The binder covers a continuous patch of the target, the Gamasina homolog of the guanine nucleotide exchange factor MSS4. At its center is the target strand N66 to T70, which lies edge to edge with the binder's first strand. On one side of it sit the greasy residues L61 and M62, with F64 and E65 close by. On the other, K71, R78, Y79 and T81 lead to a loop running from C83 to P89. The patch therefore mixes exposed hydrophobic side chains, open strand edge and several charges, mostly positive around K71, R78 and R87.

No binding has been measured here: the structures are models, and each verdict on binding is a computed judgment drawn from how a structure prediction model rated the interface.

Target sequence: MSTEIVRDGKNKFQIQCPHCSSRILCEQTGAYLKQEMQVPKPDCVEETFETLEEFWKVESLMTFENIGMTKPSPSGVRYLTCCDCERGPLGIFDSPNDTAFVAIARVKNEPDSK

Starting binder sequence: VPAYDLDFSISKKEGVLRFRLVLGGFVYSIRRDGDVQVLYVRPEEYLSEAYDVPIATLTREEALRVAELLIKAAQ

This is the structural model for those sequences.
């Protein structure tokens, strides 16, 4: 898995929104990170979390081609969304460190197979 | 899919960098093309960028000076 989508510790391919295919990140702009984090579940009326383990870490919001960030949720967590279609959550944002964590399970990490 | 209450967004579509902030019932946006930044505002209930009203045009240096002023005023 990681060797197929990671090159030199970064995303081998552009990262795209799974819903509208808009470009989230260009090639080689997100740092691969394997670390357990609590990420909000999609499509839930009530805020709930699941543990995810693989992320593209982005330390400047200016690195993104397209990203939206929510106001803090009731739990204080800021979610990442696609700015174009406003769907997500694609990941979480760590406000104290100005760092975005894009969940690999929540985005397109490689070109569609043929 | 639930609608999210966006605080901030960035889009680099068509070579123009765009920023958006929703604050106090208004959508503030900046469109940057090279050295020039144009600040827009619209009421949040108007759902289209077609309603954006330009309220300031700033150079990079002018924008940095405004940011510094806002930071100092907030201390």
């Amino acid at each position: 898995m990681s060797t197929e989508i990671v090159r030199d510790g970064k995303n081998k391919f552009q990262i795209q929104c799974p819903h509208c295919s808009s470009r989230i990140l260009c090639e080689q702009t997100g740092a691969y990170l394997k670390q357990e984090m609590q990420v909000p579940k999609p499509d839930c009326v009530e805020e709930t979390f699941e543990t995810l383990e693989e992320f593209w870490k982005v330390e400047s919001l200016m690195t993104f081609e397209n990203i939206g960030m929510t106001k803090p949720s009731p739990s204080g967590v800021r979610y990442l969304t696609c700015c174009d279609c406003e769907r997500g959550p694609l990941g979480i944002f760590d406000s104290p460190n100005d760092t975005a964590f894009v969940a690999i399970a929540r985005v397109k990490n490689e070109p569609d197979s043929k | 899919v639930p609608a999210y209450d966006l605080d901030f967004s960035i889009s680099k579509k068509e070579g123009v960098l765009r920023f958006r902030l929703v604050l106090g019932g208004f959508v503030y946006s900046i469109r940057r093309d090279g050295d020039v930044q144009v600040l827009y505002v619209r009421p949040e209930e108007y759902l289209s960028e077609a309603y954006d009203v330009p309220i300031a045009t700033l150079t990079r240096e002018e924008a940095l000076r405004v940011a510094e002023l806002l930071i100092k005023a907030a201390q």

In the starting model, binder residues D5 to K12 supply most of the contacts. D7, F8, I10 and K12 pair with the target strand and its flanks through backbone hydrogen bonds, while their side chains reach out to either side.

### Variant 1: R20Y

The change R20Y, on the binder's second strand, leaves predicted affinity about level, so the starting design remains the current lead. R20 only grazes the target's E86, and Y20 makes no lasting contact at all. Giving up a positive charge near an acid could have mattered, but the original contact is probably too slight to count. Nearby, the binder's L6 shifts from T81 and E86 toward M69 and T70.

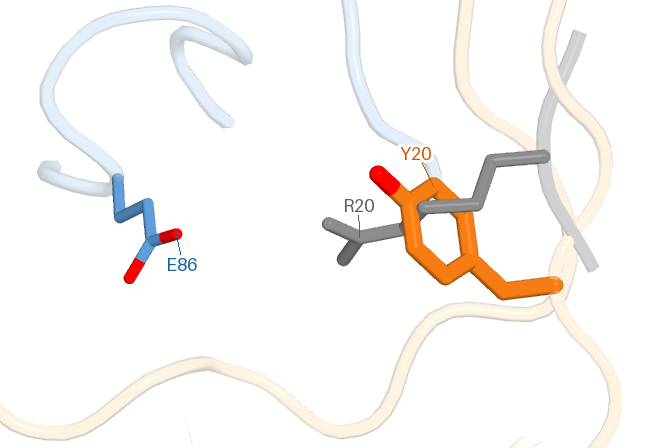
Close-up of R20Y, with the old side chain in gray, the new one in orange and the target's E86 in blue. Only one of the repeated predictions is pictured each time, with dashes for its possible hydrogen bonds; only those that persist from model to model count as bonds in the text.

### Variant 2: D5Q

Next comes D5Q, in the loop before the binder's first strand, and predicted binding is again much the same; the change is not kept. D5 pairs with the target's K71 through its backbone, rests against it and forms a salt bridge with it. Q5 keeps the first two interactions but, having no charge, loses the salt bridge. The retained contacts may be enough to compensate, perhaps helped by new ones elsewhere, including a hydrogen bond from the backbone of the binder's V22 to K71.

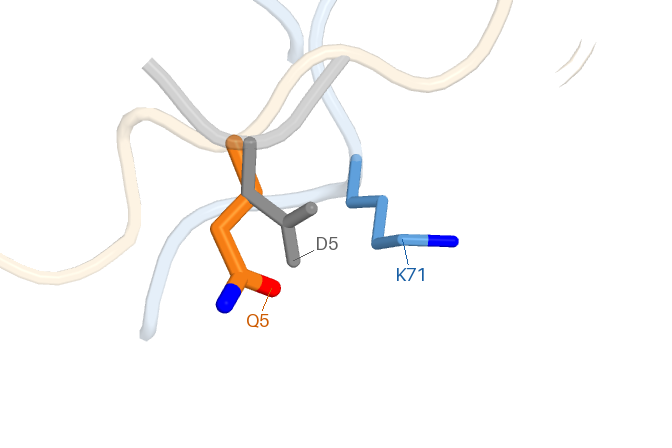
Close-up of D5Q beside the target's K71.

### Variant 3: F19D

The change F19D, on the binder's second strand, is predicted to weaken binding, and the current lead stands. F19 lies against the target's M62, a contact between two hydrophobic side chains. D19 is not placed with any confidence in the model, so its new surroundings can't be described. A likely reason for the loss is that a small, charged side chain is a poor partner for M62.

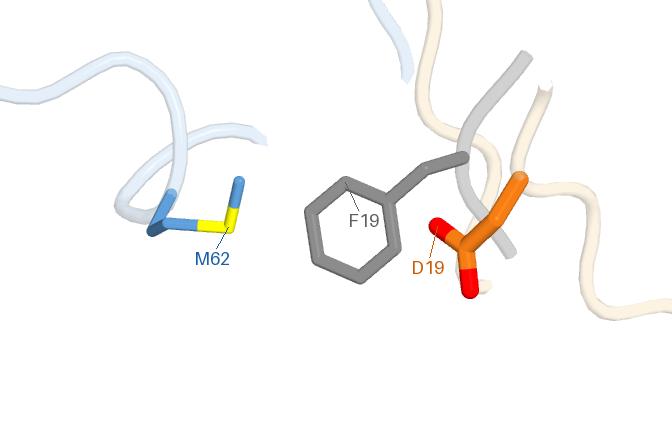
Close-up of F19D near the target's M62.

### Variant 4: F19Y

At the same position, F19Y leaves predicted affinity essentially unchanged and is not carried forward. Y19 still sits against the target's M62, as F19 does. Set beside F19D, this suggests that an aromatic ring is what the position needs, and that one added hydroxyl is tolerated. Elsewhere, the salt bridge to the target's K71 passes from the binder's D5 to D7, and L6 again moves toward M69 and T70, with no clear effect on the prediction.

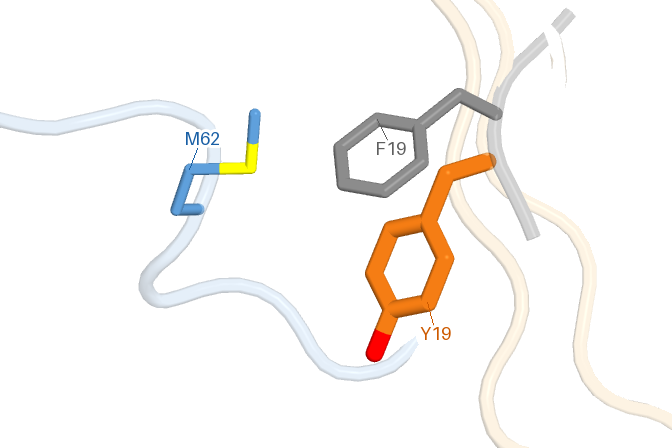
Close-up of F19Y near the target's M62.

### Variant 5: I10L

With I10L, in the middle of the binder's first strand, predicted affinity increases, and this design becomes the current lead. I10 touches the target's L61 and M62; L10 keeps M62 and exchanges L61 for F64. The backbone pairing with the target's I67 is unaffected. Leucine is as greasy as isoleucine but differently branched, which may suit this hydrophobic pocket of contacts better.

Other contacts move too. The binder's Y4 gains R87, and D5 loses its salt bridge with K71. L6 makes the same shift toward M69 and T70 seen in variants that bring no gain, so that shift alone is unlikely to explain the improvement.

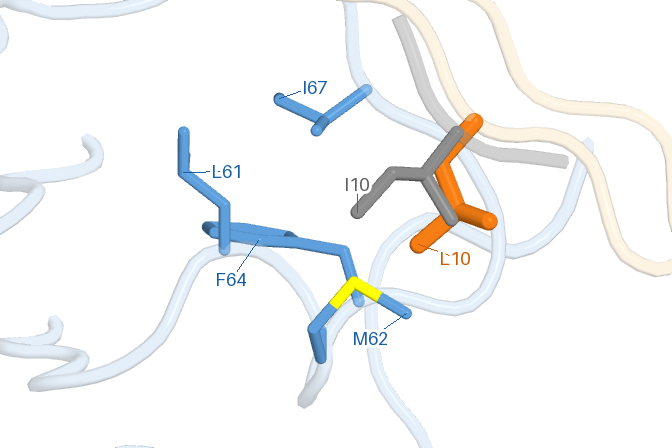
Close-up of I10L with the target's L61, M62, F64 and I67.

### Variant 6: Y4L

The change Y4L, in the binder's N-terminal loop, is predicted to weaken binding, so L10 is still the only change carried forward. Y4 spreads across the target's T70, Y79, T81, E86, R87 and G88, and its side chain also hydrogen-bonds to the backbone of G88. L4 reaches only T70 and T81. Leucine is smaller and has no polar group, so it plausibly cannot replace either the broad contact or the hydrogen bond.

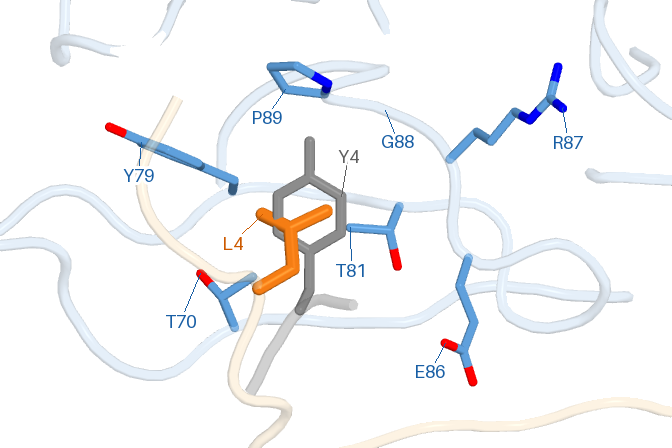
Close-up of Y4L with the target's T70, Y79, T81, E86, R87, G88 and P89.

### Variant 7: V1A

Trimming the binder's first residue with V1A makes no real difference to predicted binding, and the current lead keeps V1. In this lead, V1 is only marginally in contact with the target's R87, and A1 has no lasting contact. A smaller side chain at the chain's end gives up little because there is little to lose.

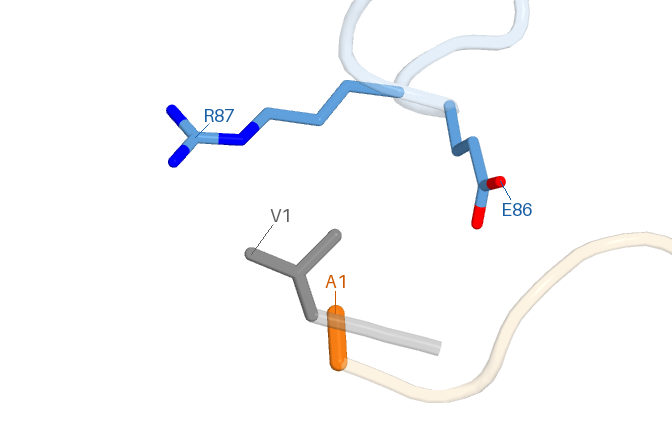
Close-up of V1A near the target's E86 and R87.

### Variant 8: E44L

The change E44L, in a binder loop, lowers predicted affinity and is set aside. E44 forms a salt bridge with the target's K71; L44 touches nothing consistently. The binder's D7 loses its own salt bridge with K71 in the same model, leaving the lysine with less negative charge around it. An uncharged side chain cannot answer K71, which is the simplest reading of the loss, and a new contact between the binder's K12 and the target's F64 does not make up for it.

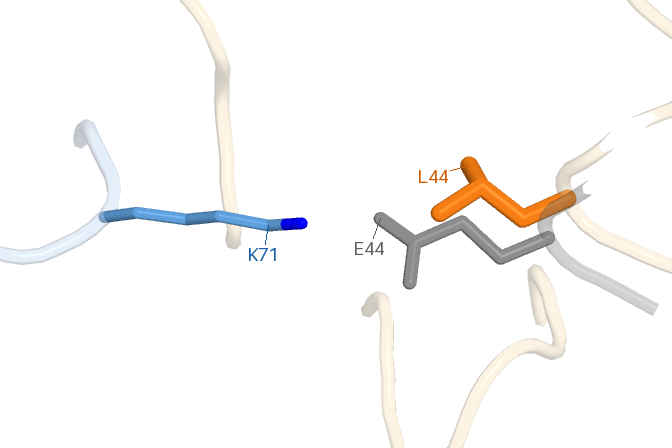
Close-up of E44L near the target's K71.

### Variant 9: R60Y

On the binder's helix, R60Y is predicted to strengthen binding by a large margin, and it joins L10 in the current lead. Neither R60 nor Y60 has a steady contact with the target, so any benefit must be indirect. In the new model, two other helix residues, L64 and A67, rest against the target's M62, while L10 no longer does. The salt bridge to K71 returns to D5 from D7, and Y4 lets go of R87.

One possibility is that trading a charge for an aromatic ring helps the helix settle against the target. The contacts do not prove this, and they leave the size of the gain largely unexplained.

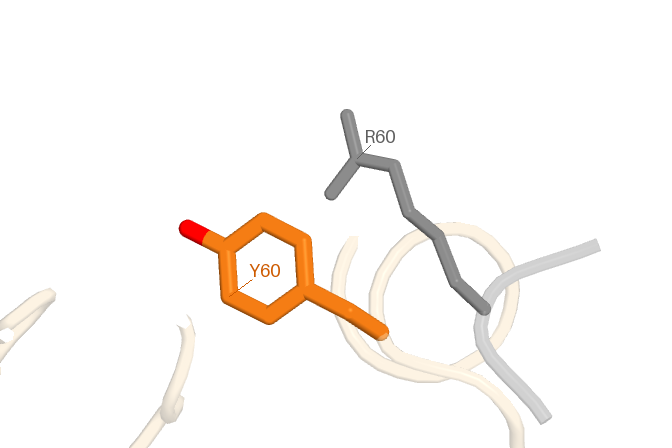
Close-up of R60Y, the old binder laid onto the new pose, with no target residue close enough to be drawn.

### Variant 10: S11A

For S11A, on the binder's first strand, the prediction barely moves, and S11 stays. The serine brushes the target's E65, N66, C83 and D84 without holding firmly to any of them. A11 settles against C83 instead. Both side chains are small, so neither offers much to the interface.

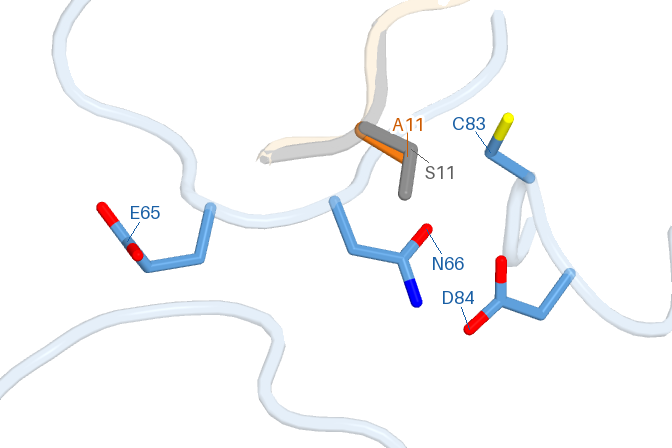
Close-up of S11A with the target's E65, N66, C83 and D84.

### Variant 11: A67T

The change A67T, on the binder's helix, is predicted to weaken binding severely, and the current lead is unchanged. T67 still touches the target's M62, as A67 does, so the direct contact does not account for the fall. The damage shows elsewhere: S9 loses C83, E44 loses its salt bridge with K71, and I71 loses L61. The binder's R20 also ends up near K71, placing two positive charges close together. Threonine's extra bulk or its hydroxyl may disturb how the helix sits.

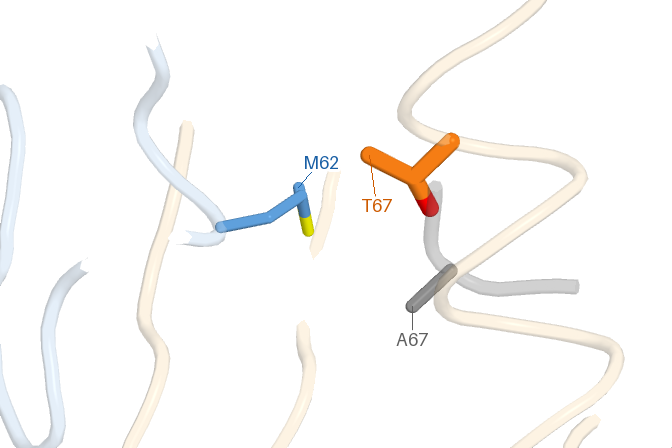
Close-up of A67T near the target's M62.

### Variant 12: Q75L

At the binder's last residue, Q75L gives about the same predicted affinity, so Q75 is retained. The glutamine lies against the target's D98; L75 turns to M69 instead. A polar neighbor is exchanged for a hydrophobic one that suits leucine, and the two arrangements appear to be worth about the same.

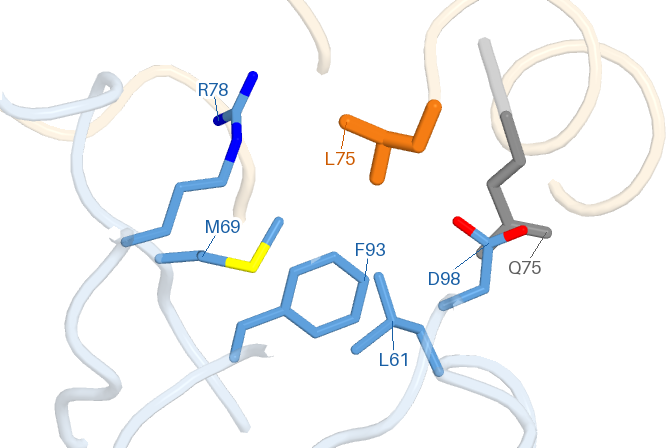
Close-up of Q75L with the target's L61, M69, R78, F93 and D98.

### Variant 13: F8Y

The change F8Y, on the binder's first strand, brings a very large drop in predicted affinity and goes no further. Yet the listed contacts are identical: both side chains lie against the target's L61, I67 and M69, and both residues pair with M69 through the backbone. The contacts therefore do not explain the result. The only chemical difference is a hydroxyl, which may be costly among such hydrophobic neighbors.

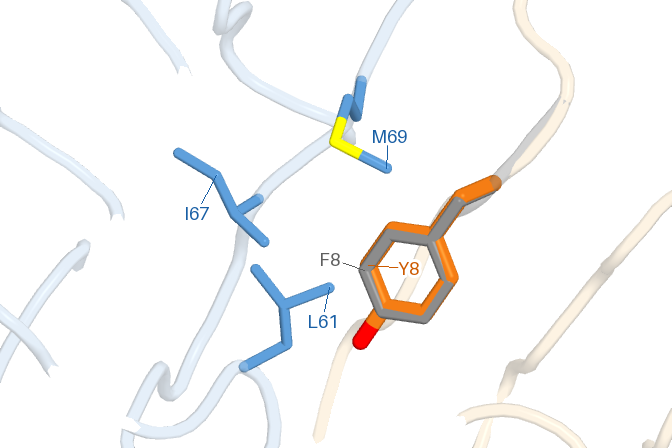
Close-up of F8Y with the target's L61, I67 and M69.

### Variant 14: K13I

Replacing a charge with a greasy side chain, K13I on the binder's first strand leaves predicted binding roughly where it was, and K13 remains. The lysine forms a salt bridge with the target's D84. I13 gives that up and rests against R23, E65 and N66, while the binder's R18 takes over the salt bridge with D84. That substitution of one positive charge for another may be why the loss goes unnoticed.

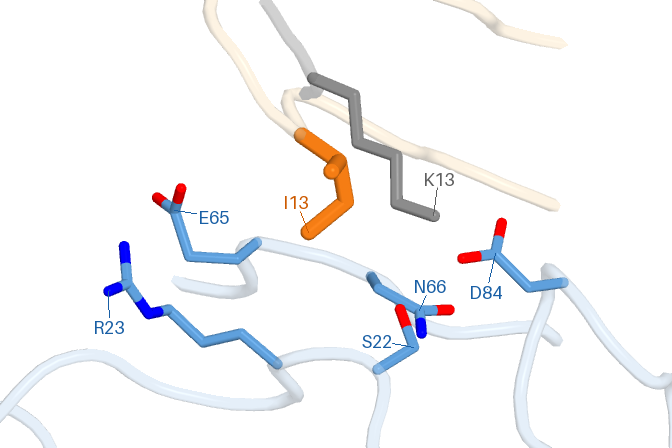
Close-up of K13I with the target's S22, R23, E65, N66 and D84.

### Variant 15: A67S

A second change at this helix position, A67S, also sharply weakens predicted binding, and A67 stays. S67 has no steady contact with the target's M62. The same three contacts vanish as with threonine: S9 with C83, E44 with K71, and I71 with L61. Serine is only slightly larger than alanine, so the hydroxyl that serine and threonine share is the likelier culprit, though this remains an inference.

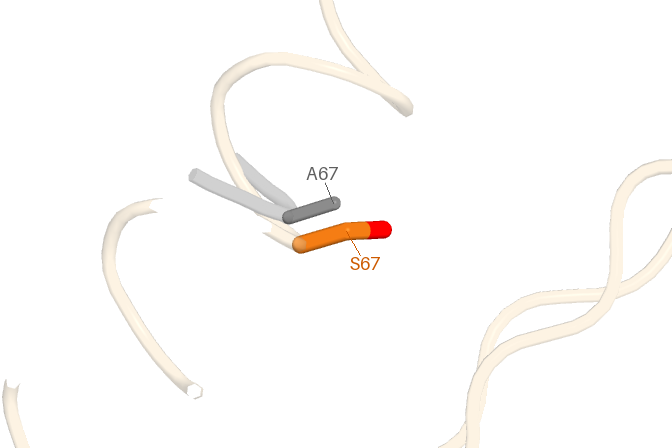
Close-up of A67S, the old binder laid onto the new pose, with no target residue close enough to be drawn.

### Variant 16: L6W

The change L6W, on the binder's first strand, is predicted to weaken binding, so the lead keeps L6. The leucine sits against the target's M69 and T70. W6 reaches further, touching T70, T81, C83 and E86 and hydrogen-bonding to T81, but it loses M69, and D5 loses its salt bridge with K71. More contacts do not mean a better prediction here; the much larger ring may displace favorable neighbors.

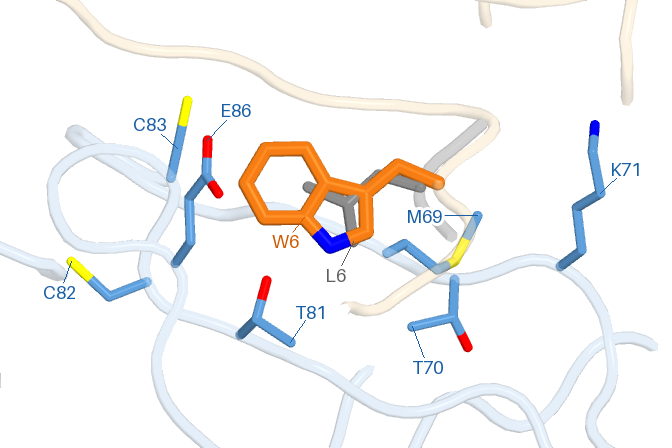
Close-up of L6W with the target's M69, T70, K71, T81, C82, C83 and E86.

### The best design and what the target wants

The best design carries two changes from the start, I10L and R60Y, and its predicted affinity is far higher.

Final binder sequence: VPAYDLDFSLSKKEGVLRFRLVLGGFVYSIRRDGDVQVLYVRPEEYLSEAYDVPIATLTYEEALRVAELLIKAAQ

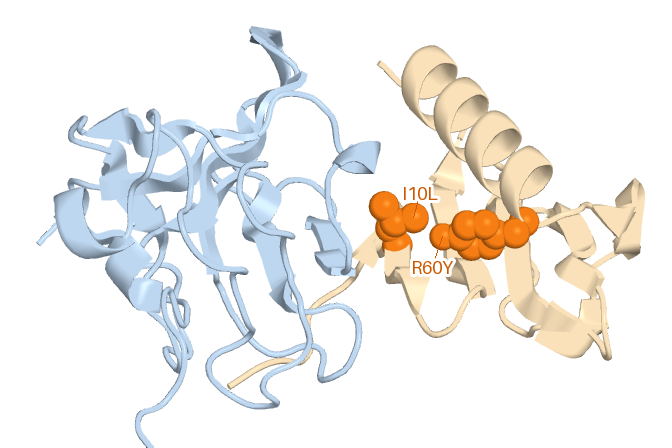
The whole final complex, with the target in pale blue, the binder in pale orange and the side chains that differ from the start as orange spheres.

The predictions favor a binder whose first strand pairs with the target's N66 to T70 edge and sets hydrophobic side chains beside it. Position 8 wants phenylalanine, without tyrosine's hydroxyl; position 6 does better with leucine than with bulky tryptophan; and position 10 prefers leucine to isoleucine. Near M62, position 19 accepts either aromatic ring tried but not an aspartate.

Toward the G88 loop, position 4 calls for tyrosine, which combines breadth with a hydrogen bond. K71 favors acidic partners: glutamate at 44 matters, whereas the charge at position 5 proved dispensable in the starting design.

On the helix, position 67 should stay alanine, since both hydroxyl-bearing replacements fare very badly. Tyrosine at 60 is strongly favored for reasons the contacts leave open. Positions 1, 11, 13, 20 and 75 tolerate the single changes tried, so they offer freedom but no evident gain.